The target is a DUF559 domain-containing protein from Spiroplasma, and the sequence shown may be one domain of it. The binder is an antibody Fv made of two chains, VH and VL. Structures and binding effects alike in this text are computed predictions; none has been measured. Residues are numbered sequentially along each chain.

Target sequence: MDSILEEEIYTQLKKHLNGERFEIIPQVKQSGFRIDLGIKDKTTGNFVLLIECDGHTYHSKPMYRARDIWRQSILESNGWKFERISLLQWWKGNQNKVIERVLKKIETLS

Starting design: VH: EVQLQQSGTVLARPGTSVKMSCKASGYTFTDNRIHWVKQRPGQGLEWIGSINPFIGRTNYKQKFKGKAKLTAVTSASTAYMEVNSLTNEDSAVYYCTRLNSGALLDYWGQGTLVTVSA VL: DIQMTQTTSSLSASLGDRVTIGCRASQDLEIFLNWYQQKPDGAVRLLIYYADKLQSGVPSRFSGSGSGTHFSLTISNLEQEDIGTYFCHQNIDHVSTFGSGTKLEIK

Co-folded model of the target and the binder:
Amino acid sequence: MDSILEEEIYTQLKKHLNGERFEIIPQVKQSGFRIDLGIKDKTTGNFVLLIECDGHTYHSKPMYRARDIWRQSILESNGWKFERISLLQWWKGNQNKVIERVLKKIETLS
Amino acid sequence: EVQLQQSGTVLARPGTSVKMSCKASGYTFTDNRIHWVKQRPGQGLEWIGSINPFIGRTNYKQKFKGKAKLTAVTSASTAYMEVNSLTNEDSAVYYCTRLNSGALLDYWGQGTLVTVSA
Amino acid sequence: DIQMTQTTSSLSASLGDRVTIGCRASQDLEIFLNWYQQKPDGAVRLLIYYADKLQSGVPSRFSGSGSGTHFSLTISNLEQEDIGTYFCHQNIDHVSTFGSGTKLEIK
Repeated sequence: MDSILEEEIYTQLKKHLNGERFEIIPQVKQSGFRIDLGIKDKTTGNFVLLIECDGHTYHSKPMYRARDIWRQSILESNGWKFERISLLQWWKGNQNKVIERVLKKIETLS
Repeated sequence: EVQLQQSGTVLARPGTSVKMSCKASGYTFTDNRIHWVKQRPGQGLEWIGSINPFIGRTNYKQKFKGKAKLTAVTSASTAYMEVNSLTNEDSAVYYCTRLNSGALLDYWGQGTLVTVSA
Repeated sequence: DIQMTQTTSSLSASLGDRVTIGCRASQDLEIFLNWYQQKPDGAVRLLIYYADKLQSGVPSRFSGSGSGTHFSLTISNLEQEDIGTYFCHQNIDHVSTFGSGTKLEIK
């Protein structure tokens, strides 16, 4: 995990997610791209959700944002499901609501 | 009433190691990272590293990799830092501090004074 | 690593003065810049977070401003208890960084 944001999200997901069914995989490599976190369903062996943790200093610059959008659109066109969590949503917003949103998305997709 | 209670003053010889403690109370220990900060006499605050007590993950400033070792015993709500191969440059006050959910160092220990002398 | 620069290492001011302490970051922090106060006895406390928010229990004579790479801490109506050293701080990656500190003395 490359940032404190990624680790905080990982830690909270690990506390709430059913660890017998789901595994949280940091630094997922998929189709030549690296994704911050992946939620793997152990019963199928497949990722149900990929999660990007947007660190502002890296993702605030227009060039990096365009590349991130392009990367995500390629993966989504191949059927991958994404969630994005920003510094503002996490540190300034309501972390419980963010986690609830992610958990509900996992439930819907699995 | 979050409190971080640090271990007492250490007088050490060069070449030895010191292990200091930071006992947390007033919150669930595994909810927050513990950060460690060094301050030499008359100098500013220098970040050493941090530990996530829930997953055991550590992060260090490059100059402290191999020099400082961070551990935690969750059953005792206590974080530890060991500093090896002590020299005069390691004489400092060492603080532990808690990272809250907003990524803020909101509670600080009182500091542990380490004096290294021949 | 993100570098935090406080060009003023010490200030001397009179009671009731208004003082301003600056901090520059080597990378864009948006609003994620914090200020810490260290009292002469060594006690450290969070003062300002997210550039301009006061921590609970901090007097309103303290204020913060700035965004991006330029930030400042202002103390209006300086009081004796404000003696100490002030550090800016960032923590948006795994490598936390403090500024070098600005020591405030009252003459």

The site on the target is largely helical. One stretch offers Ile4, Glu7, Glu8, Tyr10, Thr11, Lys14 and Lys15, a mixture of acidic, basic and greasy side chains. Another offers Leu87, Leu88, Trp91, Lys92 and Gln95, where a hydrophobic patch borders a positive charge. Loop residues Met1 to Ser3, His56, His59 and Ser60 lie around the edge. In the starting model VH mostly covers the first stretch, while VL mostly covers the second and the nearby loops. The starting design is the first running best, and each mutant is compared with the running best of its moment.

### VL p.Tyr50Val

In this mutant, the change is VL p.Tyr50Val in CDR-L2, and predicted affinity is lower. In the running best, the Tyr50 side chain hydrogen-bonds to the backbone of target Trp91 and lies against target Lys92. Val50 is not placed with any confidence. Valine is smaller, has no aromatic ring and cannot make a side-chain hydrogen bond, which probably accounts for the loss. The starting design remains the running best.

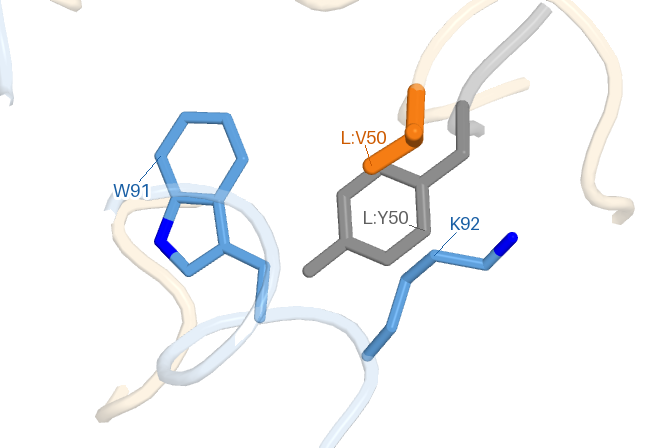
Close-up of VL p.Tyr50Val, with the old side chain in gray, the new one in orange, and target residues Trp91 and Lys92 in blue. The close-ups each come from a single predicted structure, whose polar contacts are dashed; a bond that most other predictions lack is treated as absent in the text.

### VL p.Leu29His

The change here is VL p.Leu29His in CDR-L1, and the prediction sees practically no difference in affinity. Leu29 only grazes target Thr57, and His29 only grazes target Tyr58. Around it, VL Glu30 loses its contact with target His56, and VL Phe32 no longer touches target Leu88, though VL Ile31 now does. Position 29 sits at the margin of the interface, so a polar ring in place of a greasy chain may simply matter little. The change is not carried forward.

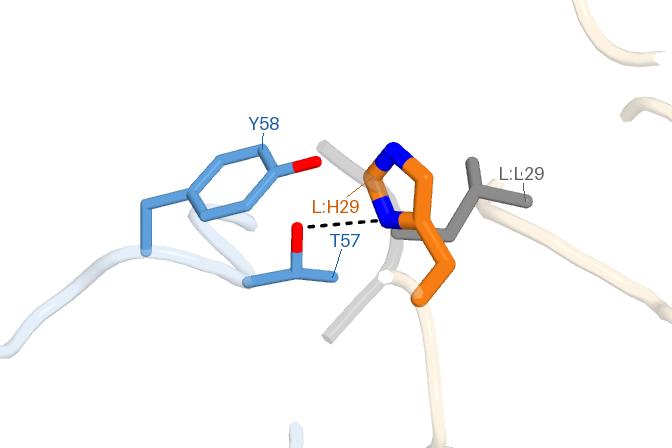
Close-up of VL p.Leu29His beside target residues Thr57 and Tyr58.

### VL p.Phe32Tyr

With VL p.Phe32Tyr, also in CDR-L1, the mutant comes out behind in the prediction. Phe32 rests among target Leu87, Leu88 and Trp91, the hydrophobic part of the site. Tyr32 keeps the aromatic ring but adds a polar hydroxyl, and the model finds no reliable placement for it. A likely reason is that the extra polar group is poorly suited to such greasy surroundings. Phenylalanine stays in the running best.

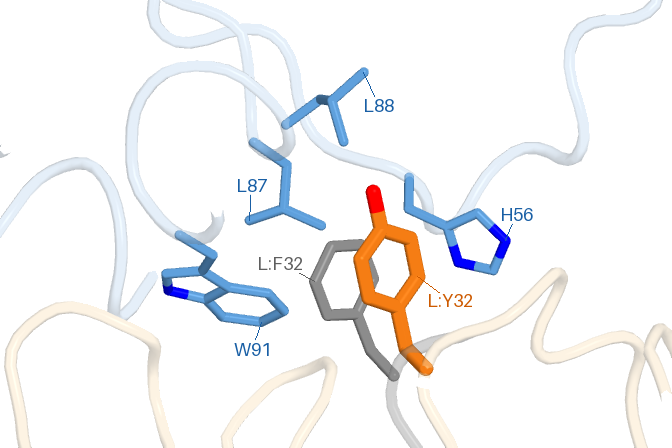
Close-up of VL p.Phe32Tyr with target residues His56, Leu87, Leu88 and Trp91.

### VH p.Asn52Gln

The change moves to CDR-H2 with VH p.Asn52Gln, which is predicted to weaken binding. Asn52 hydrogen-bonds to target Glu7 and Thr11 and also lies against Glu7. Glutamine carries the same amide group on a longer side chain, yet its position in the model is uncertain. Since the chemistry is conserved and the length is not, the extra length is the probable culprit. The running best keeps Asn52.

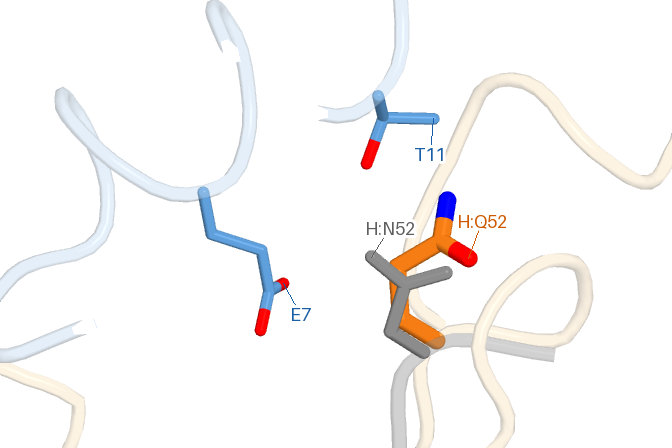
Close-up of VH p.Asn52Gln with target residues Glu7 and Thr11.

### VH p.Phe54Ser

This mutant carries VH p.Phe54Ser in CDR-H2, and the modelled interface deteriorates. Phe54 covers target Thr11, Lys14 and Lys15, with its ring against the carbon-rich parts of those side chains. Ser54 is small and polar, and no dependable contact is seen for it. Losing a large nonpolar surface plausibly explains the result. The running best is unchanged.

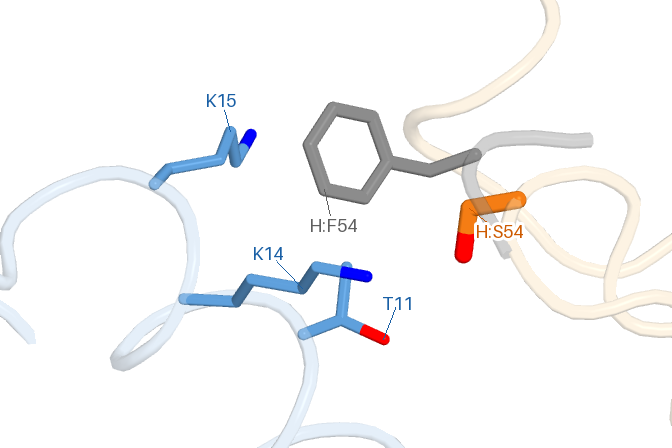
Close-up of VH p.Phe54Ser with target residues Thr11, Lys14 and Lys15.

### VH p.Phe54Leu

The same position now receives a greasy replacement, VH p.Phe54Leu, and this too is expected to reduce affinity. Phe54 covers target Thr11, Lys14 and Lys15 as before, whereas Leu54 has no trustworthy placement. Leucine is hydrophobic but lacks an aromatic ring, so hydrophobicity alone seems not to be enough here. An aromatic ring beside two lysines can interact favorably with their positive charge, which may be part of what is missing. Phe54 is retained.

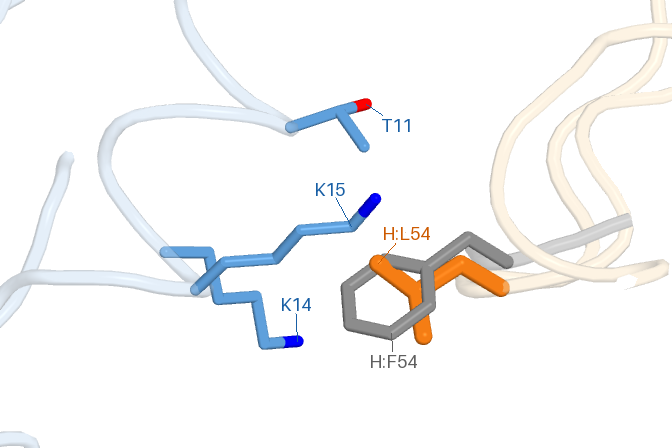
Close-up of VH p.Phe54Leu with target residues Thr11, Lys14 and Lys15.

### VH p.Ile55Asn

Next along CDR-H2 comes VH p.Ile55Asn, a mutant with lower predicted affinity. Ile55 nestles against target Glu7 and Tyr10, a contact made by a nonpolar side chain. Asn55 is polar, and the model cannot settle where it goes. The probable cost is the loss of hydrophobic contact, with no identifiable hydrogen bond to repay it. Ile55 remains in the running best.

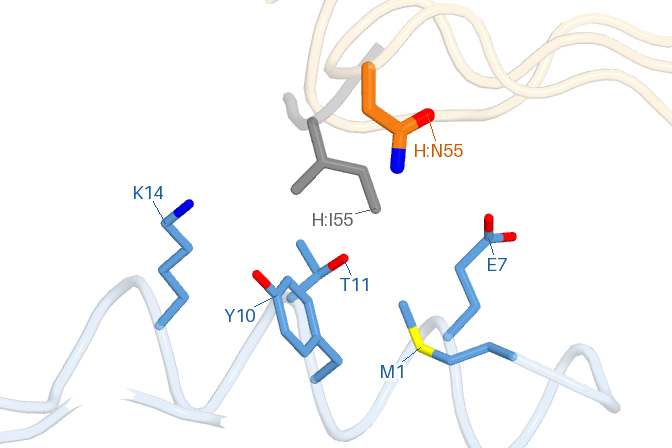
Close-up of VH p.Ile55Asn with target residues Met1, Glu7, Tyr10, Thr11 and Lys14.

### VH p.Arg33Lys

In CDR-H1, the change VH p.Arg33Lys is predicted to strengthen binding. Arg33 forms a salt bridge with target Glu7 and touches both Glu7 and Ile4. Lys33 keeps the salt bridge and the contact with Glu7 but gives up Ile4, and elsewhere VL His94 loses its contact with target Asp2. The contacts therefore show what is preserved, not why the mutant gains. Lysine's less bulky charged end may be easier to accommodate, but that is only a guess. The change is carried forward, and this mutant becomes the running best.

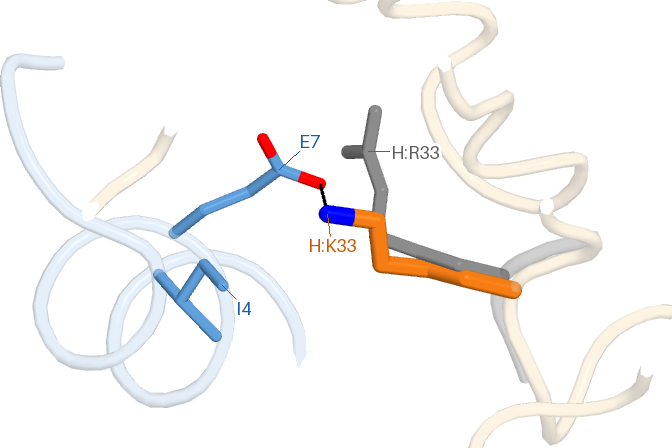
Close-up of VH p.Arg33Lys with target residues Ile4 and Glu7.

### VH p.Leu99Lys

VH p.Leu99Lys, in CDR-H3, leaves predicted affinity about where it was. Leu99 makes only a slight contact with target Glu8. Lys99 forms a salt bridge with Glu8 and lies against target Ile4, so the picture of the interface looks richer although the prediction does not improve. One possible reason is that the cost of stripping water from two charged groups offsets the attraction between them. The running best keeps Leu99.

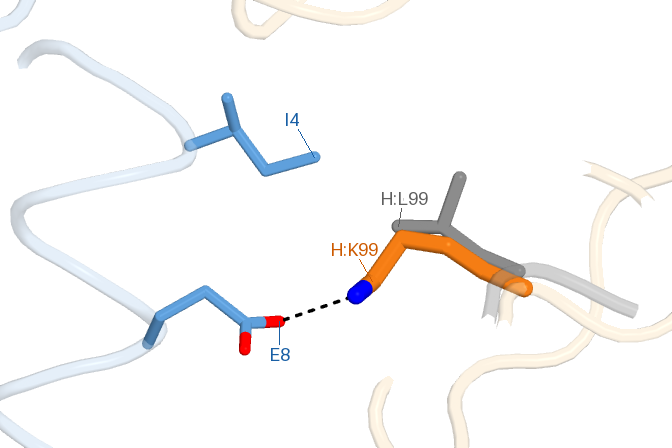
Close-up of VH p.Leu99Lys with target residues Ile4 and Glu8.

### VH p.Arg57Lys

For VH p.Arg57Lys in CDR-H2, the prediction is again close to neutral. Arg57 hydrogen-bonds to the backbone of target Met1, forms a salt bridge with target Glu7 and lies against both residues. Lys57 keeps only the contacts of its side chain with Met1 and Glu7. The positive charge is still near Glu7, which may be why so little is lost. The change is not adopted.

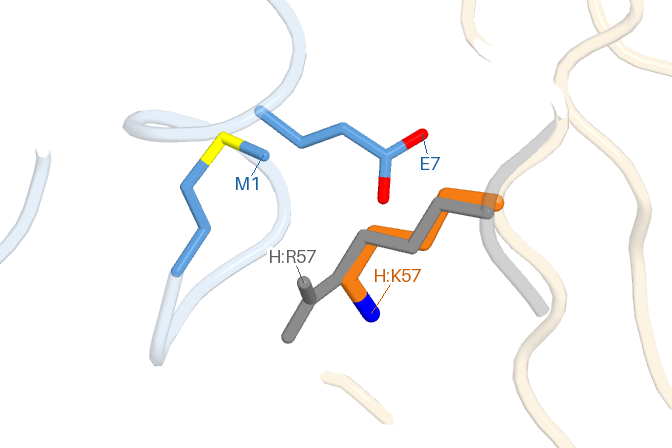
Close-up of VH p.Arg57Lys with target residues Met1 and Glu7.

### VL p.Lys53Glu

The change VL p.Lys53Glu reverses a charge in CDR-L2, and the mutant comes out ahead in the prediction. Lys53 has no steady contact with the target, and in the starting model it sits close to target Lys92, which bears the same charge. Glu53 forms a salt bridge with Lys92, while VL Asn91 gains a contact with target Ile4. Replacing repulsion with attraction is the natural explanation. Glu53 is carried forward alongside VH Lys33 in the new running best.

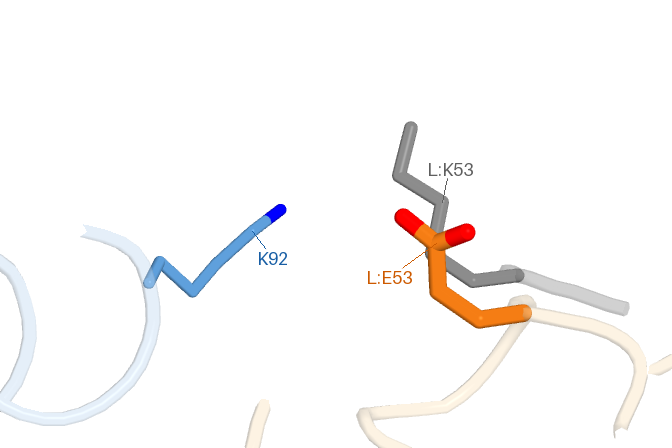
Close-up of VL p.Lys53Glu with target residue Lys92.

### VL p.Ile92Val

In CDR-L3, VL p.Ile92Val has almost no effect on predicted affinity. Ile92 lies against target Trp91. Val92 touches Trp91 as well as target His56 and Leu87, while VL Asn91 loses its contact with Ile4. Both side chains are branched and hydrophobic, so it is reasonable that this greasy surface accepts either. The running best stays with Ile92.

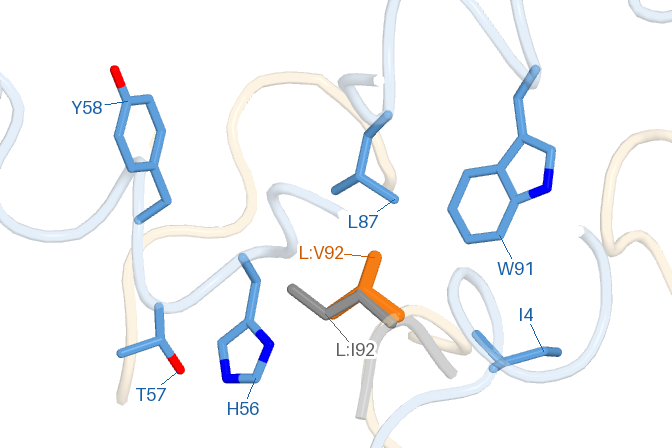
Close-up of VL p.Ile92Val with target residues Ile4, His56, Thr57, Tyr58, Leu87 and Trp91.

### VH p.Lys33Arg

This mutant restores the original residue with VH p.Lys33Arg, now in the presence of VL Glu53, and it is predicted to weaken binding. Lys33 both lies against target Glu7 and forms a salt bridge with it; Arg33 keeps only the salt bridge. VH Asn59 loses a hydrogen bond to Glu7, and VL Asn91 loses Ile4, although VL Tyr50 regains its hydrogen bond to the backbone of Trp91. Both residues carry the needed charge, so arginine's greater bulk may be what disturbs the surroundings. Lys33 stays.

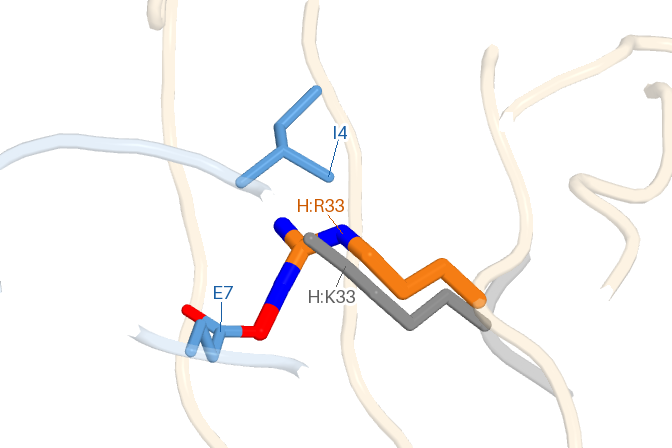
Close-up of VH p.Lys33Arg with target residues Ile4 and Glu7.

### VH p.Asn100Ser

With VH p.Asn100Ser in CDR-H3, the modelled interface neither improves nor deteriorates appreciably. Asn100 and Ser100 alike make only a fleeting contact with target Glu8. The one recorded loss is elsewhere, between VL Asn91 and Ile4. Exchanging one small polar residue for another at a spot with so little contact would be expected to change little. Asn100 remains.

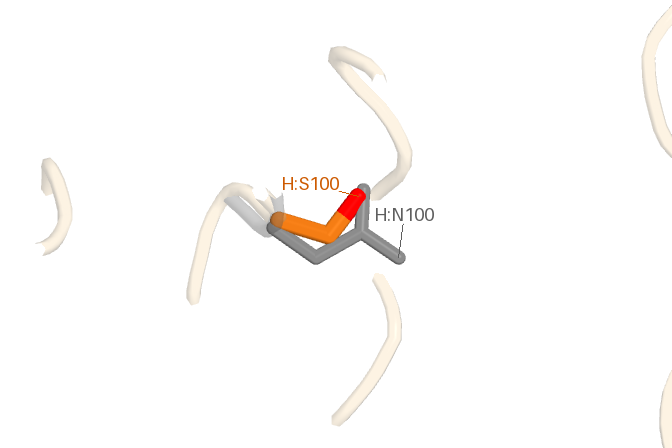
Close-up of VH p.Asn100Ser, where no target residue is near enough to be drawn.

### VH p.Phe54Tyr

VH p.Phe54Tyr returns to the CDR-H2 position beside the lysines, and predicted affinity is much the same. Phe54 covers target Thr11, Lys14 and Lys15; Tyr54 still covers Thr11 and Lys15 but not Lys14. Unlike serine and leucine, tyrosine preserves the aromatic ring, and that is probably why it is tolerated. With no predicted advantage, it does not replace Phe54 in the running best.

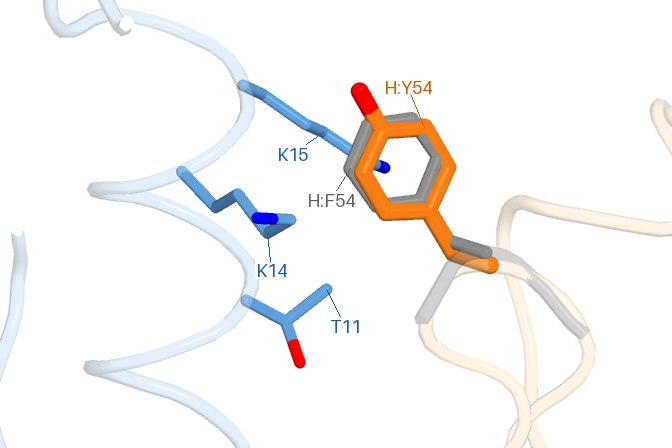
Close-up of VH p.Phe54Tyr with target residues Thr11, Lys14 and Lys15.

### VH p.Ala103Gly

The change VH p.Ala103Gly, in CDR-H3, is expected to enhance affinity. Ala103 lies against target Trp91, whereas Gly103 has only marginal contact with Trp91 and target Glu8. Nearby, VL Ile92 gains a contact with Leu87, and VL Asn91 loses Ile4. The direct contacts shrink, so they do not explain the gain. Removing a methyl group may relieve crowding beside the bulky tryptophan. This mutant becomes the running best, with Gly103 added to the earlier changes.

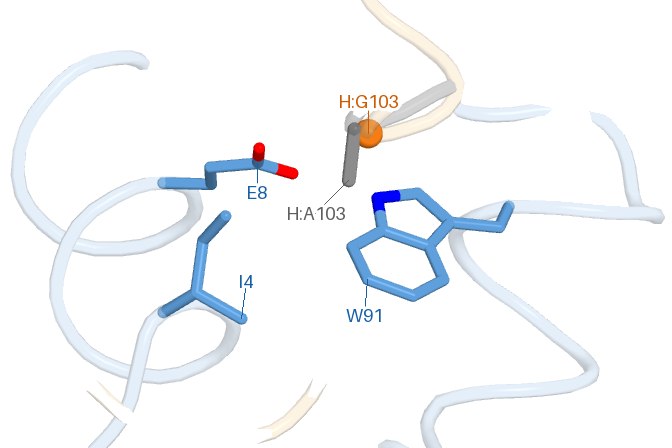
Close-up of VH p.Ala103Gly with target residues Ile4, Glu8 and Trp91.

### The final design

The overall best combines VH p.Arg33Lys + VL p.Lys53Glu + VH p.Ala103Gly. Its predicted affinity is far higher than that of the starting design, although the modelled interface itself is only moderately certain.

Final design: VH: EVQLQQSGTVLARPGTSVKMSCKASGYTFTDNKIHWVKQRPGQGLEWIGSINPFIGRTNYKQKFKGKAKLTAVTSASTAYMEVNSLTNEDSAVYYCTRLNSGGLLDYWGQGTLVTVSA VL: DIQMTQTTSSLSASLGDRVTIGCRASQDLEIFLNWYQQKPDGAVRLLIYYADELQSGVPSRFSGSGSGTHFSLTISNLEQEDIGTYFCHQNIDHVSTFGSGTKLEIK

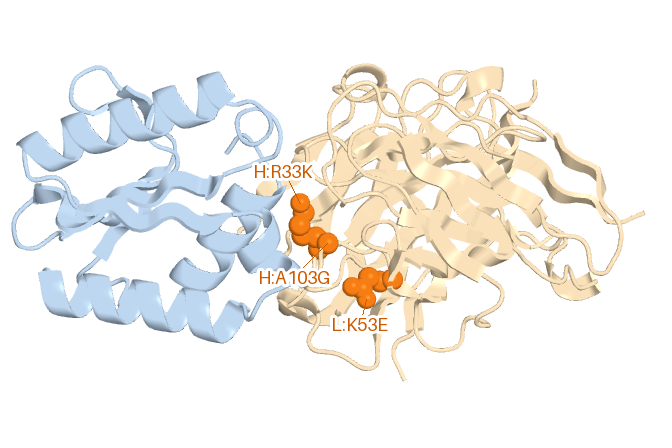
The whole final complex, with the target in pale blue, the binder in pale orange, and the side chains that differ from the start as orange spheres.

### What this target wants from a binder

The predictions favor a binder that matches each part of the site with its own chemistry. Around target Glu7, they favor a positive charge at VH 33, with lysine ahead of arginine, and the compact amide of asparagine at VH 52. Nonpolar isoleucine suits VH 55, next to Glu7 and Tyr10. VH 57 accepts arginine or lysine. Beside Thr11, Lys14 and Lys15, VH 54 calls for an aromatic residue: phenylalanine and tyrosine serve about equally, while leucine and serine do not.

On the other stretch, VL 32 favors phenylalanine against Leu87, Leu88 and Trp91, and VL 92 accepts isoleucine or valine. VL 50 favors tyrosine over valine near Trp91 and Lys92. An acidic residue at VL 53 answers the charge of Lys92, and glycine at VH 103 is preferred to alanine beside Trp91, for reasons the contacts leave open.

What to avoid follows from the same comparisons: a positive charge facing Lys92, an added hydroxyl in the hydrophobic patch, and a polar residue in place of Ile55. VL 29, VH 99 and VH 100 appear permissive to the changes tried. The salt bridge gained at VH 99 without a predicted benefit is a reminder that an extra contact is not necessarily extra affinity.